# Mutations at the interface of a minibinder with La-related protein 7

A single tryptophan, flanked in sequence by two phenylalanines, stands out in the HTH La-type RNA-binding domain of rat La-related protein 7. This domain was the target for a helical minibinder of 63 residues.

Target sequence: RSRVKQVLADIAKQVDFWFGDANLHKDRFLREQIEKSRDGYVDISLLVSFNKMKKLTTDGKLIARALKSSSVVELDLEGTRIRRKKPLGERPKDE

Starting binder sequence: MKKEKLSKKEAKEIASKLNPDQKKYFYEYMGYDEDASIEEVLRDFKEQIGSYFYDKIEDVFSQ

The predicted pose of the binder on its target:
Amino acid sequence: RSRVKQVLADIAKQVDFWFGDANLHKDRFLREQIEKSRDGYVDISLLVSFNKMKKLTTDGKLIARALKSSSVVELDLEGTRIRRKKPLGERPKDE
Amino acid sequence: MKKEKLSKKEAKEIASKLNPDQKKYFYEYMGYDEDASIEEVLRDFKEQIGSYFYDKIEDVFSQ
Repeated sequence: RSRVKQVLADIAKQVDFWFGDANLHKDRFLREQIEKSRDGYVDISLLVSFNKMKKLTTDGKLIARALKSSSVVELDLEGTRIRRKKPLGERPKDE
Repeated sequence: MKKEKLSKKEAKEIASKLNPDQKKYFYEYMGYDEDASIEEVLRDFKEQIGSYFYDKIEDVFSQ
């Protein structure tokens, strides 16, 4: 198998972790990024700012490619932002 | 903008309150292996997310 396919799998695994229900339950930072967007999208450039993603790649196009088959997130039309396929609504503003 | 570093004293204090599962969460989130100390992970986390650091710590302890 090509090393590119392994990197793509690792990218998707990490992004699925960050945007998964278990992490978002306790990740106010990422929830706030999602809620600030009118349509729930987060820039891929935010993901590149995380140290783990920098270890995998800094190429946003590679990240977008890895996420095309994700069951957790979906790309926007331009392939530069992602959002959860499942709407963020379980823990909205619980203040 | 200049980032305020989490002091070594603050990092040690927070680290002493984390249980093993909470420490593992920060390692996984930051993508660090066990060669880095939890204090280093926490300090780099503060640098990464800035003012949201304390909100994250609060959220982790509430779980």

All structures and effects on binding described here were computed, and are best read as plausible estimates that no measurement has checked. Each mutant was compared with the parent sequence, meaning the best design at the time, and only mutations predicted to improve on it were carried forward.

## The second and fourth helices of the binder

The first mutation was D to S at position 55, in helix 4. The starting binder could not be placed reliably on the target, so D55 had no assignable contacts. If this mutation were made, binding would probably be about the same. The placement of the mutant remained just as uncertain.

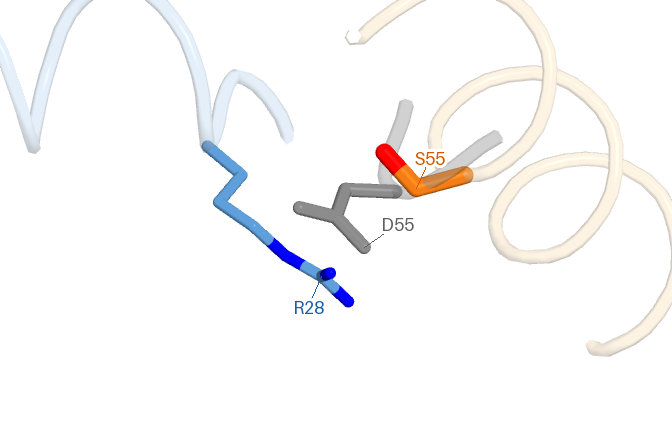
D to S at position 55, with the old side chain in gray, the new one in orange and target R28 in blue. Throughout, dashed lines are the polar contacts of just the one model drawn; the text counts only contacts that most of the models share.

Y to V at position 29 replaced a helix 2 tyrosine, whose partners were likewise unknown, with a small branched residue. Modeling suggested that the binder lost affinity. No dependable pose emerged, although the low helix propensity of valine may have contributed.

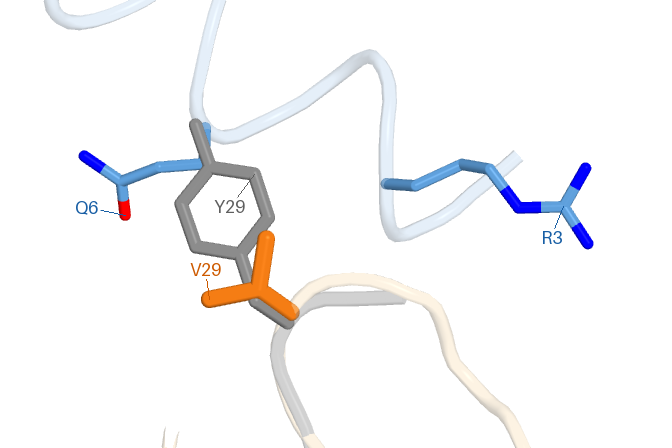
Y to V at position 29, with target R3 and Q6 and the old binder superimposed on the new pose.

Y to M at position 29 exchanged the same ring for a flexible side chain. The predicted effect was detrimental. Contacts again could not be assigned, but since methionine suits helices well, helix propensity alone was unlikely to explain both losses.

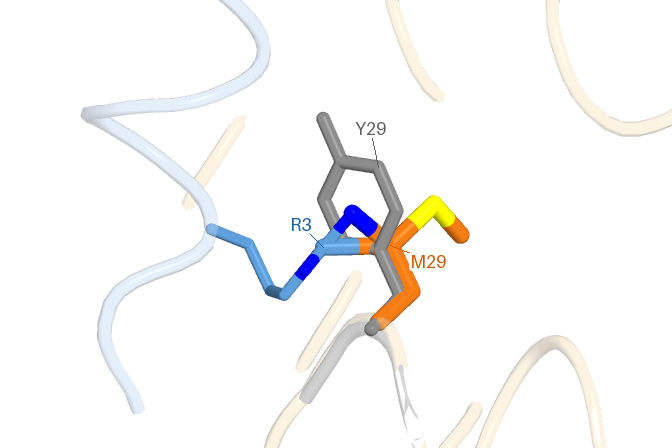
Y to M at position 29, with target R3 and the old binder superimposed on the new pose.

Y to I at position 29 introduced a branched side chain one carbon larger than valine. This mutant was also expected to bind worse. Its position on the target was unresolved, yet the three replacements together hinted that hydrophobicity could not stand in for the tyrosine.

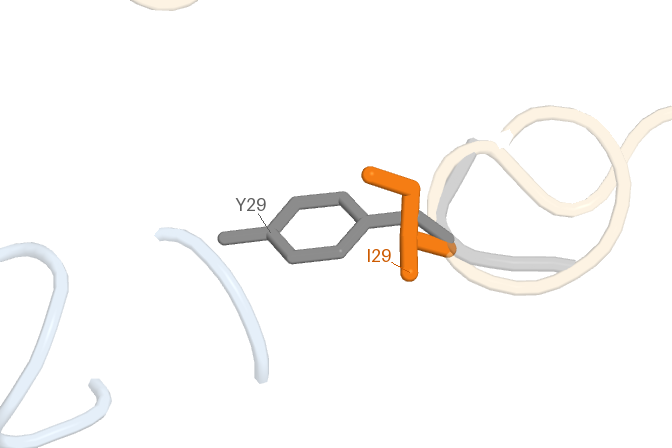
Y to I at position 29, with the old binder superimposed on the new pose.

M to W at position 30 enlarged the neighboring helix 2 residue, which had no established partners either. Compared with the parent sequence, it was predicted to reduce affinity. Without a trustworthy complex, the cause remained open.

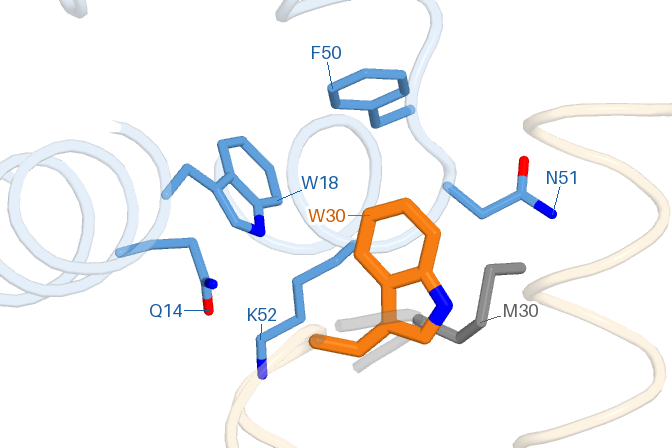
M to W at position 30, with target Q14, W18, F50, N51 and K52.

D to A at position 59 removed a carboxylate of undetermined contacts from helix 4. With this mutation, binding would be expected to improve. The binder now adopted a well-defined pose, with A59 resting against target K26. Alanine may have stabilized the helix and suited the aliphatic stem of the lysine better than a strongly hydrated aspartate did. This mutant became the parent sequence.

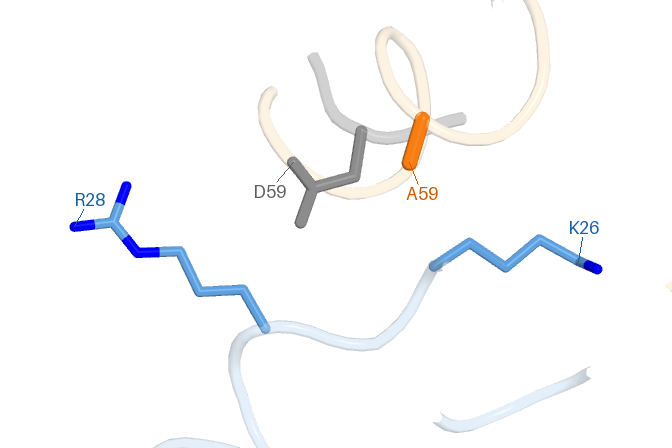
D to A at position 59, with target K26 and R28.

## The target surface around D27 and F17

Y to M at position 29 was then repeated in the new background, where Y29 lay against target F17, W18, N23, D27 and F50 and formed a hydrogen bond with D27. Modeling indicated a large loss of affinity. The binder no longer had a reliable pose, plausibly because methionine offered neither a flat ring for the aromatic cluster nor a hydroxyl for the aspartate.

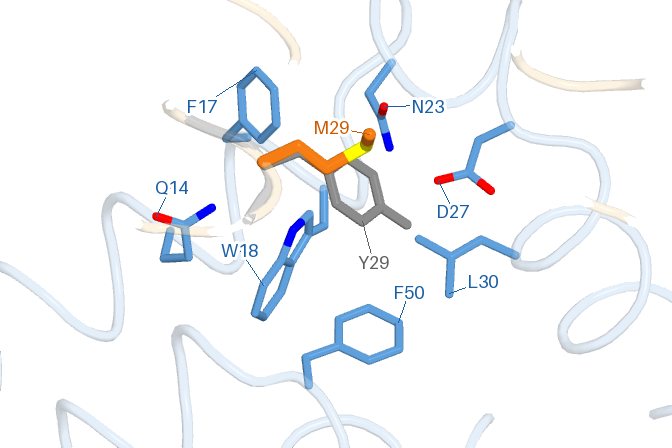
Y to M at position 29, overlaid on the earlier pose among target residues including F17, W18, D27 and F50.

K to N at position 56 altered a helix 4 lysine that touched target K26 and made a salt bridge with target D27. The computed verdict was strongly beneficial. N56 packed against D27, hydrogen-bonded to it, and also bonded to the backbone of target R28 and F29. Elsewhere, binder Q63 came to rest on K26, while binder Y52 lost a hydrogen bond to target E32 and binder D55 lost its salt bridge with R28. A short amide, able both to donate and to accept hydrogen bonds, apparently fitted this stretch well enough to outweigh those losses. The mutation was kept.

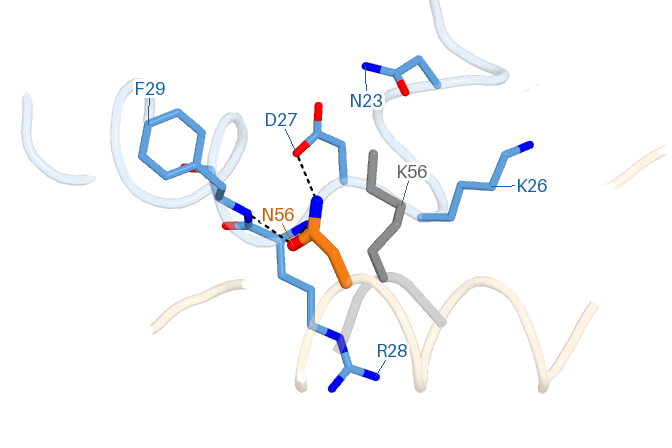
K to N at position 56, with target N23, K26, D27, R28 and F29.

The next mutant combined E to F at position 28, in helix 2, with A to V at position 36, in a loop. E28 had contacted target F17 and made a backbone hydrogen bond to target Q14, whereas A36 had no lasting contact. The double mutant was predicted to bind better. F28 kept the hydrogen bond and spread across target K13, Q14 and F17, and V36 stayed out of the interface. Broader nonpolar packing by the ring was the likelier explanation, although neither mutation was tested alone. Both entered the parent sequence.

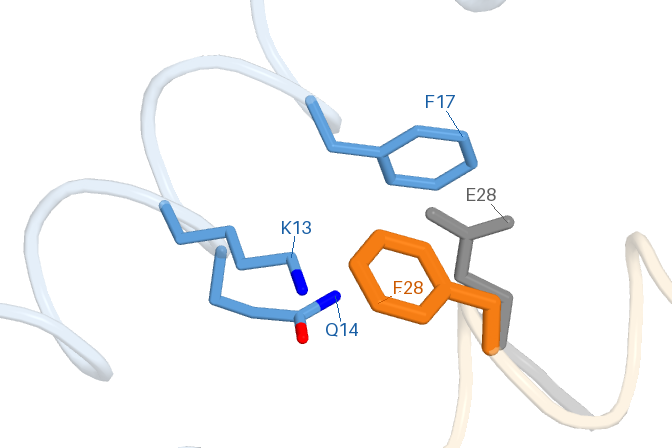
E to F at position 28, with target K13, Q14 and F17.

F to Q at position 28 was paired with Y to V at position 32. The phenylalanine covered target K13, Q14 and F17, while the loop tyrosine only grazed target N51 and K55. Relative to the parent sequence, the pair was predicted to reduce affinity. Q28 retained just the contacts that glutamate had made, V32 brushed K55, and binder G31 lost its backbone hydrogen bond to K55. The loss could have arisen from reduced packing at position 28, a disturbed loop, or both.

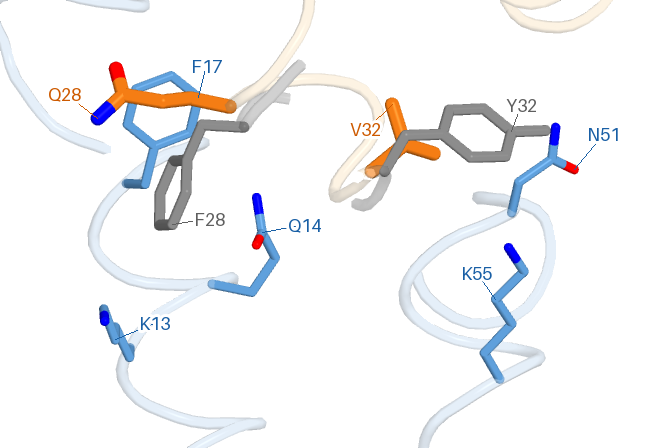
F to Q at position 28 and Y to V at position 32, with target K13, Q14, F17, N51 and K55.

## The binder scaffold behind the interface

Y to W at position 54 enlarged a helix 4 residue that made no persistent contact with the target. If it were made, binding would probably be left much as it was. W54 did not engage the target either, which may explain why the larger ring was tolerated. The parent sequence kept its tyrosine.

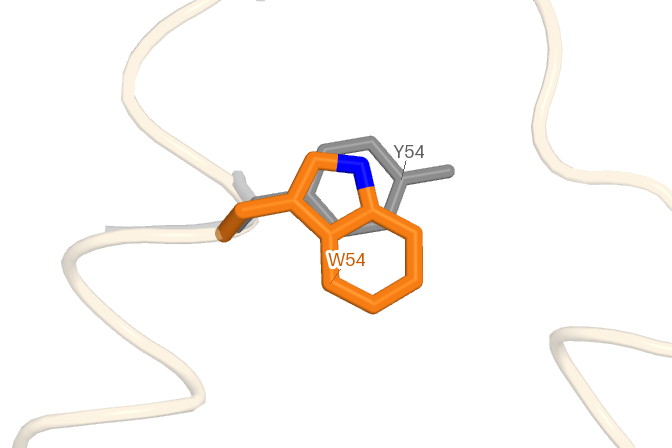
Y to W at position 54 of the binder.

F to M at position 45, in helix 3, changed another residue with no regular partner on the target. In the model, the binder lost affinity. M45 also stayed off the target, but binder Y29 parted from target F50, binder N56 stopped packing against target R28, and the bond from binder G31 to target K55 disappeared. A new hydrogen bond from binder Q63 to target H25 evidently did not compensate. F45 may have supported the binding face from within the fold.

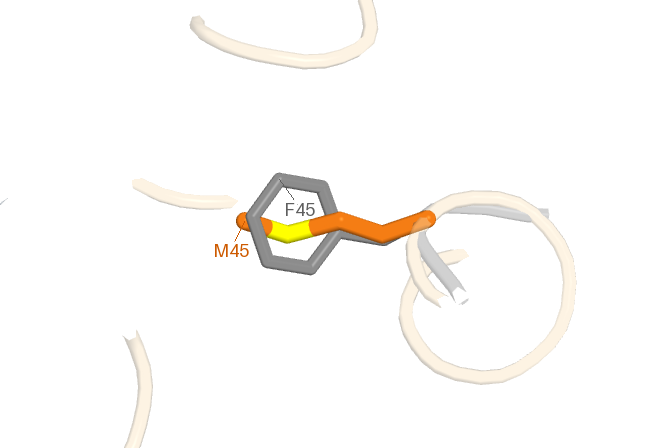
F to M at position 45 of the binder.

## The surroundings of target K26

V to D at position 60 placed a negative charge where a helix 4 valine leaned on target K26. The prediction was strongly unfavorable. D60 kept the contact and even formed a salt bridge with K26, but binder Y29 lost touch with target F50. The ion pair may not have repaid the cost of partly burying a carboxylate, or the shape of valine may have been needed to seat the helices.

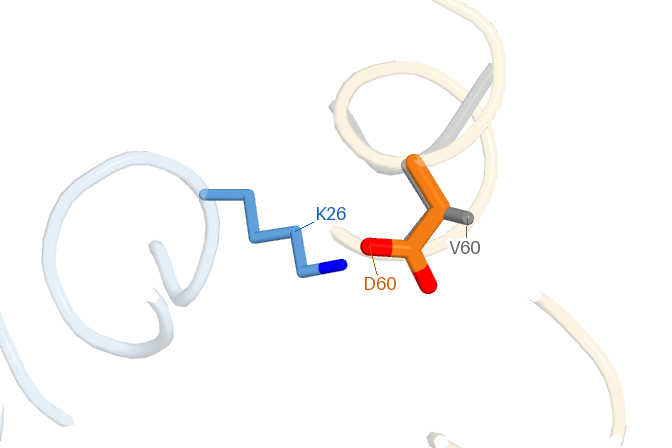
V to D at position 60, with target K26.

Y to M at position 25 removed a helix 2 ring that lay against target F17, N23 and K26 and hydrogen-bonded to N23. This mutant was expected to bind far worse. It could not be placed with confidence, suggesting that Y25, like Y29, anchored the binder by combining aromatic packing with a polar bond.

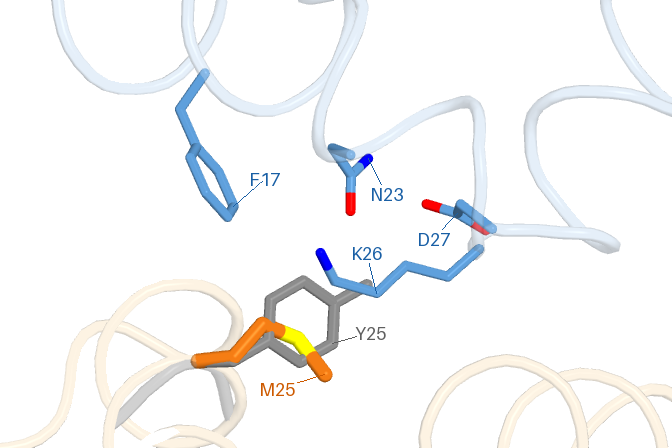
Y to M at position 25, overlaid on the earlier pose with target F17, N23, K26 and D27.

V to M at position 60 replaced the valine beside target K26 with a longer nonpolar residue. Compared with the parent sequence, it was predicted to reduce affinity sharply. M60 still touched K26, and binder Y32 gained a hydrogen bond to target N51 and packing against target K55, yet binder Y29 again separated from target F50. Since charged and nonpolar replacements both fared badly, the compact, branched shape of valine was probably what mattered.

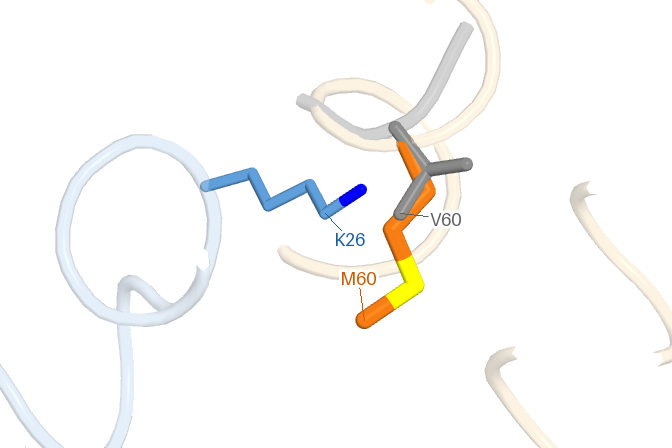
V to M at position 60, with target K26.

## The aromatic cluster and its borders

Y to I at position 29 was revisited next. In the parent sequence, Y29 contacted target F17, W18, N23, D27 and F50, with a hydrogen bond to D27 and a backbone hydrogen bond to W18. Were this mutation made, binding would be expected to suffer severely. No credible pose remained, consistent with the inability of an aliphatic residue to reproduce either the ring or its hydroxyl.

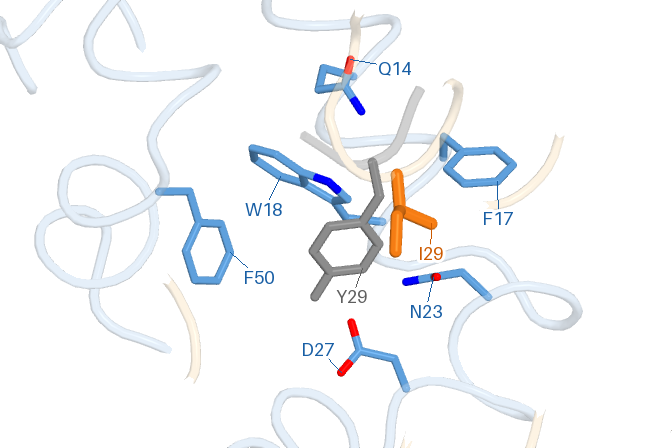
Y to I at position 29, with target Q14, F17, W18, N23, D27 and F50.

F to I at position 26, in helix 2, was combined with S to E at position 51, in a loop. Neither original residue touched the target consistently. Modeling suggested a loss of affinity. The new residues made no stable contacts either, but binder Y32 gained a hydrogen bond to target N51 and binder Y29 withdrew from target F50. An indirect shift of the binding face seemed likely, though it could not be assigned to either mutation.

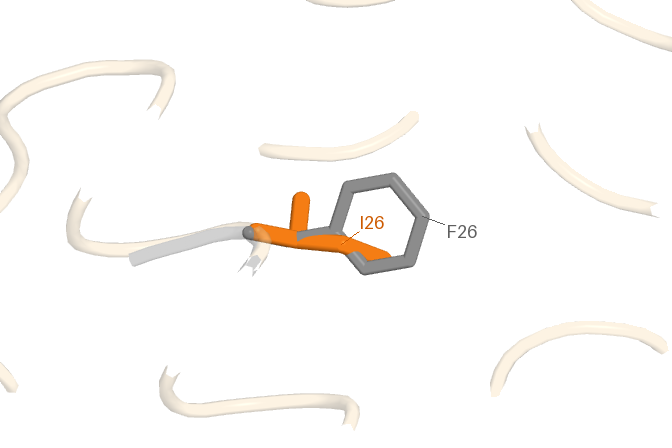
F to I at position 26 of the binder.

Y to V at position 29 was then joined by Y to S at position 52. Y29 occupied the aromatic cluster beside target D27, while Y52, in helix 4, lay across target R28, F29 and E32. The computed effect was strongly detrimental, and the binder lost its defined placement. Given the other mutants at position 29, removing that ring may have been sufficient, so the separate importance of Y52 stayed unknown.

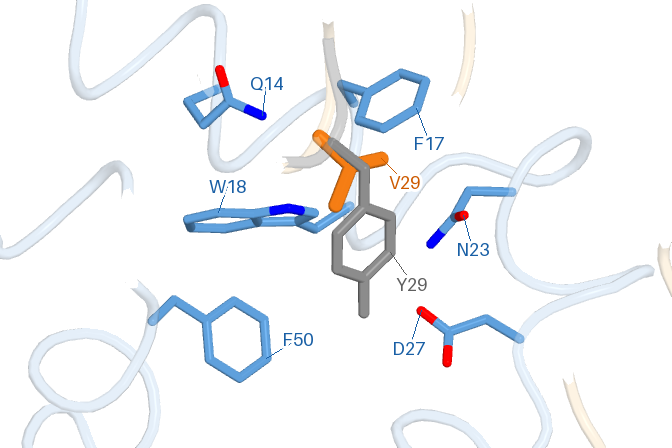
Y to V at position 29, overlaid on the earlier pose among target residues including F17, W18, D27 and F50.

G to A at position 31 was combined with N to Q at position 56. The loop glycine bonded through its backbone to target K55, and the asparagine bonded to target D27 and the backbone of target R28 and F29. This mutant was predicted to bind far worse. No reliable pose was available to show why. The extra methylene of glutamine may have pushed the amide out of register, the methyl of alanine may have strained the loop, or both.

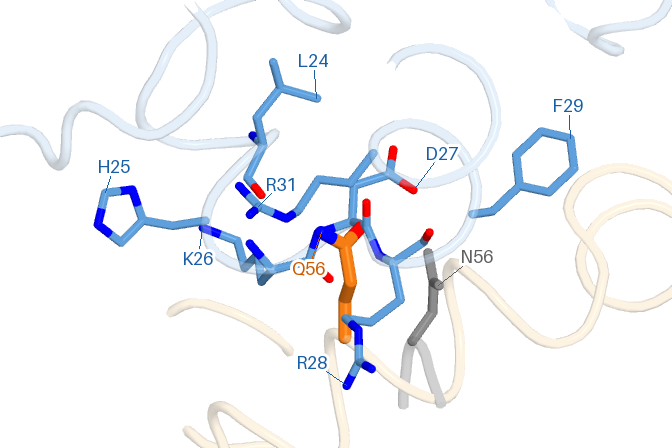
N to Q at position 56, overlaid on the earlier pose among target residues including K26, D27, R28 and F29.

## The interface as a whole

The best design carried D to A at position 59, K to N at position 56, E to F at position 28 and A to V at position 36. It was predicted to bind far better than the starting binder, and its interface was modeled with confidence.

Final binder sequence: MKKEKLSKKEAKEIASKLNPDQKKYFYFYMGYDEDVSIEEVLRDFKEQIGSYFYDNIEAVFSQ

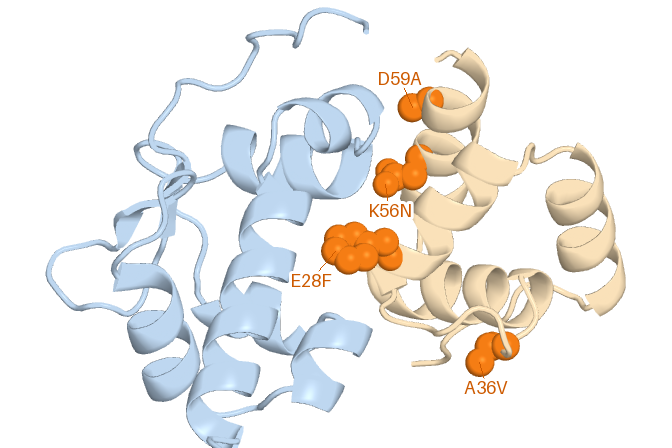
The final complex, with the target in pale blue, the binder in pale orange and the side chains that differ from the start as orange spheres.

The predictions favored an aromatic face on helix 2. Tyrosine at position 29 suited the cluster of target F17, W18 and F50 while bonding to D27, and tyrosine at position 25 played a similar part at target F17 and N23. Phenylalanine at position 28 extended this face toward target K13, although its benefit was seen only alongside a second mutation. On helix 4, the predictions favored a short amide at position 56, where asparagine met target D27 and the adjoining backbone, and small nonpolar residues against target K26, namely alanine at 59 and valine at 60.

Further contacts, whose individual value was not established, ran from binder M30, G31 and Q48 to the region of target F50, N51 and K55, from binder I49, Y52 and D55 to that of target R28, F29 and E32, and from binder Q63 to target K26.

The predictions disfavored replacing Y25 or Y29 with nonaromatic residues, and placing a longer or acidic side chain at position 60. They also argued against disturbing supporting residues such as F45, since every mutant that stayed in place but parted binder Y29 from target F50 fared worse. Salt bridges were a poor guide on this surface, where the computed outcomes appeared to reward close fit and well-placed hydrogen bonds above complementary charge.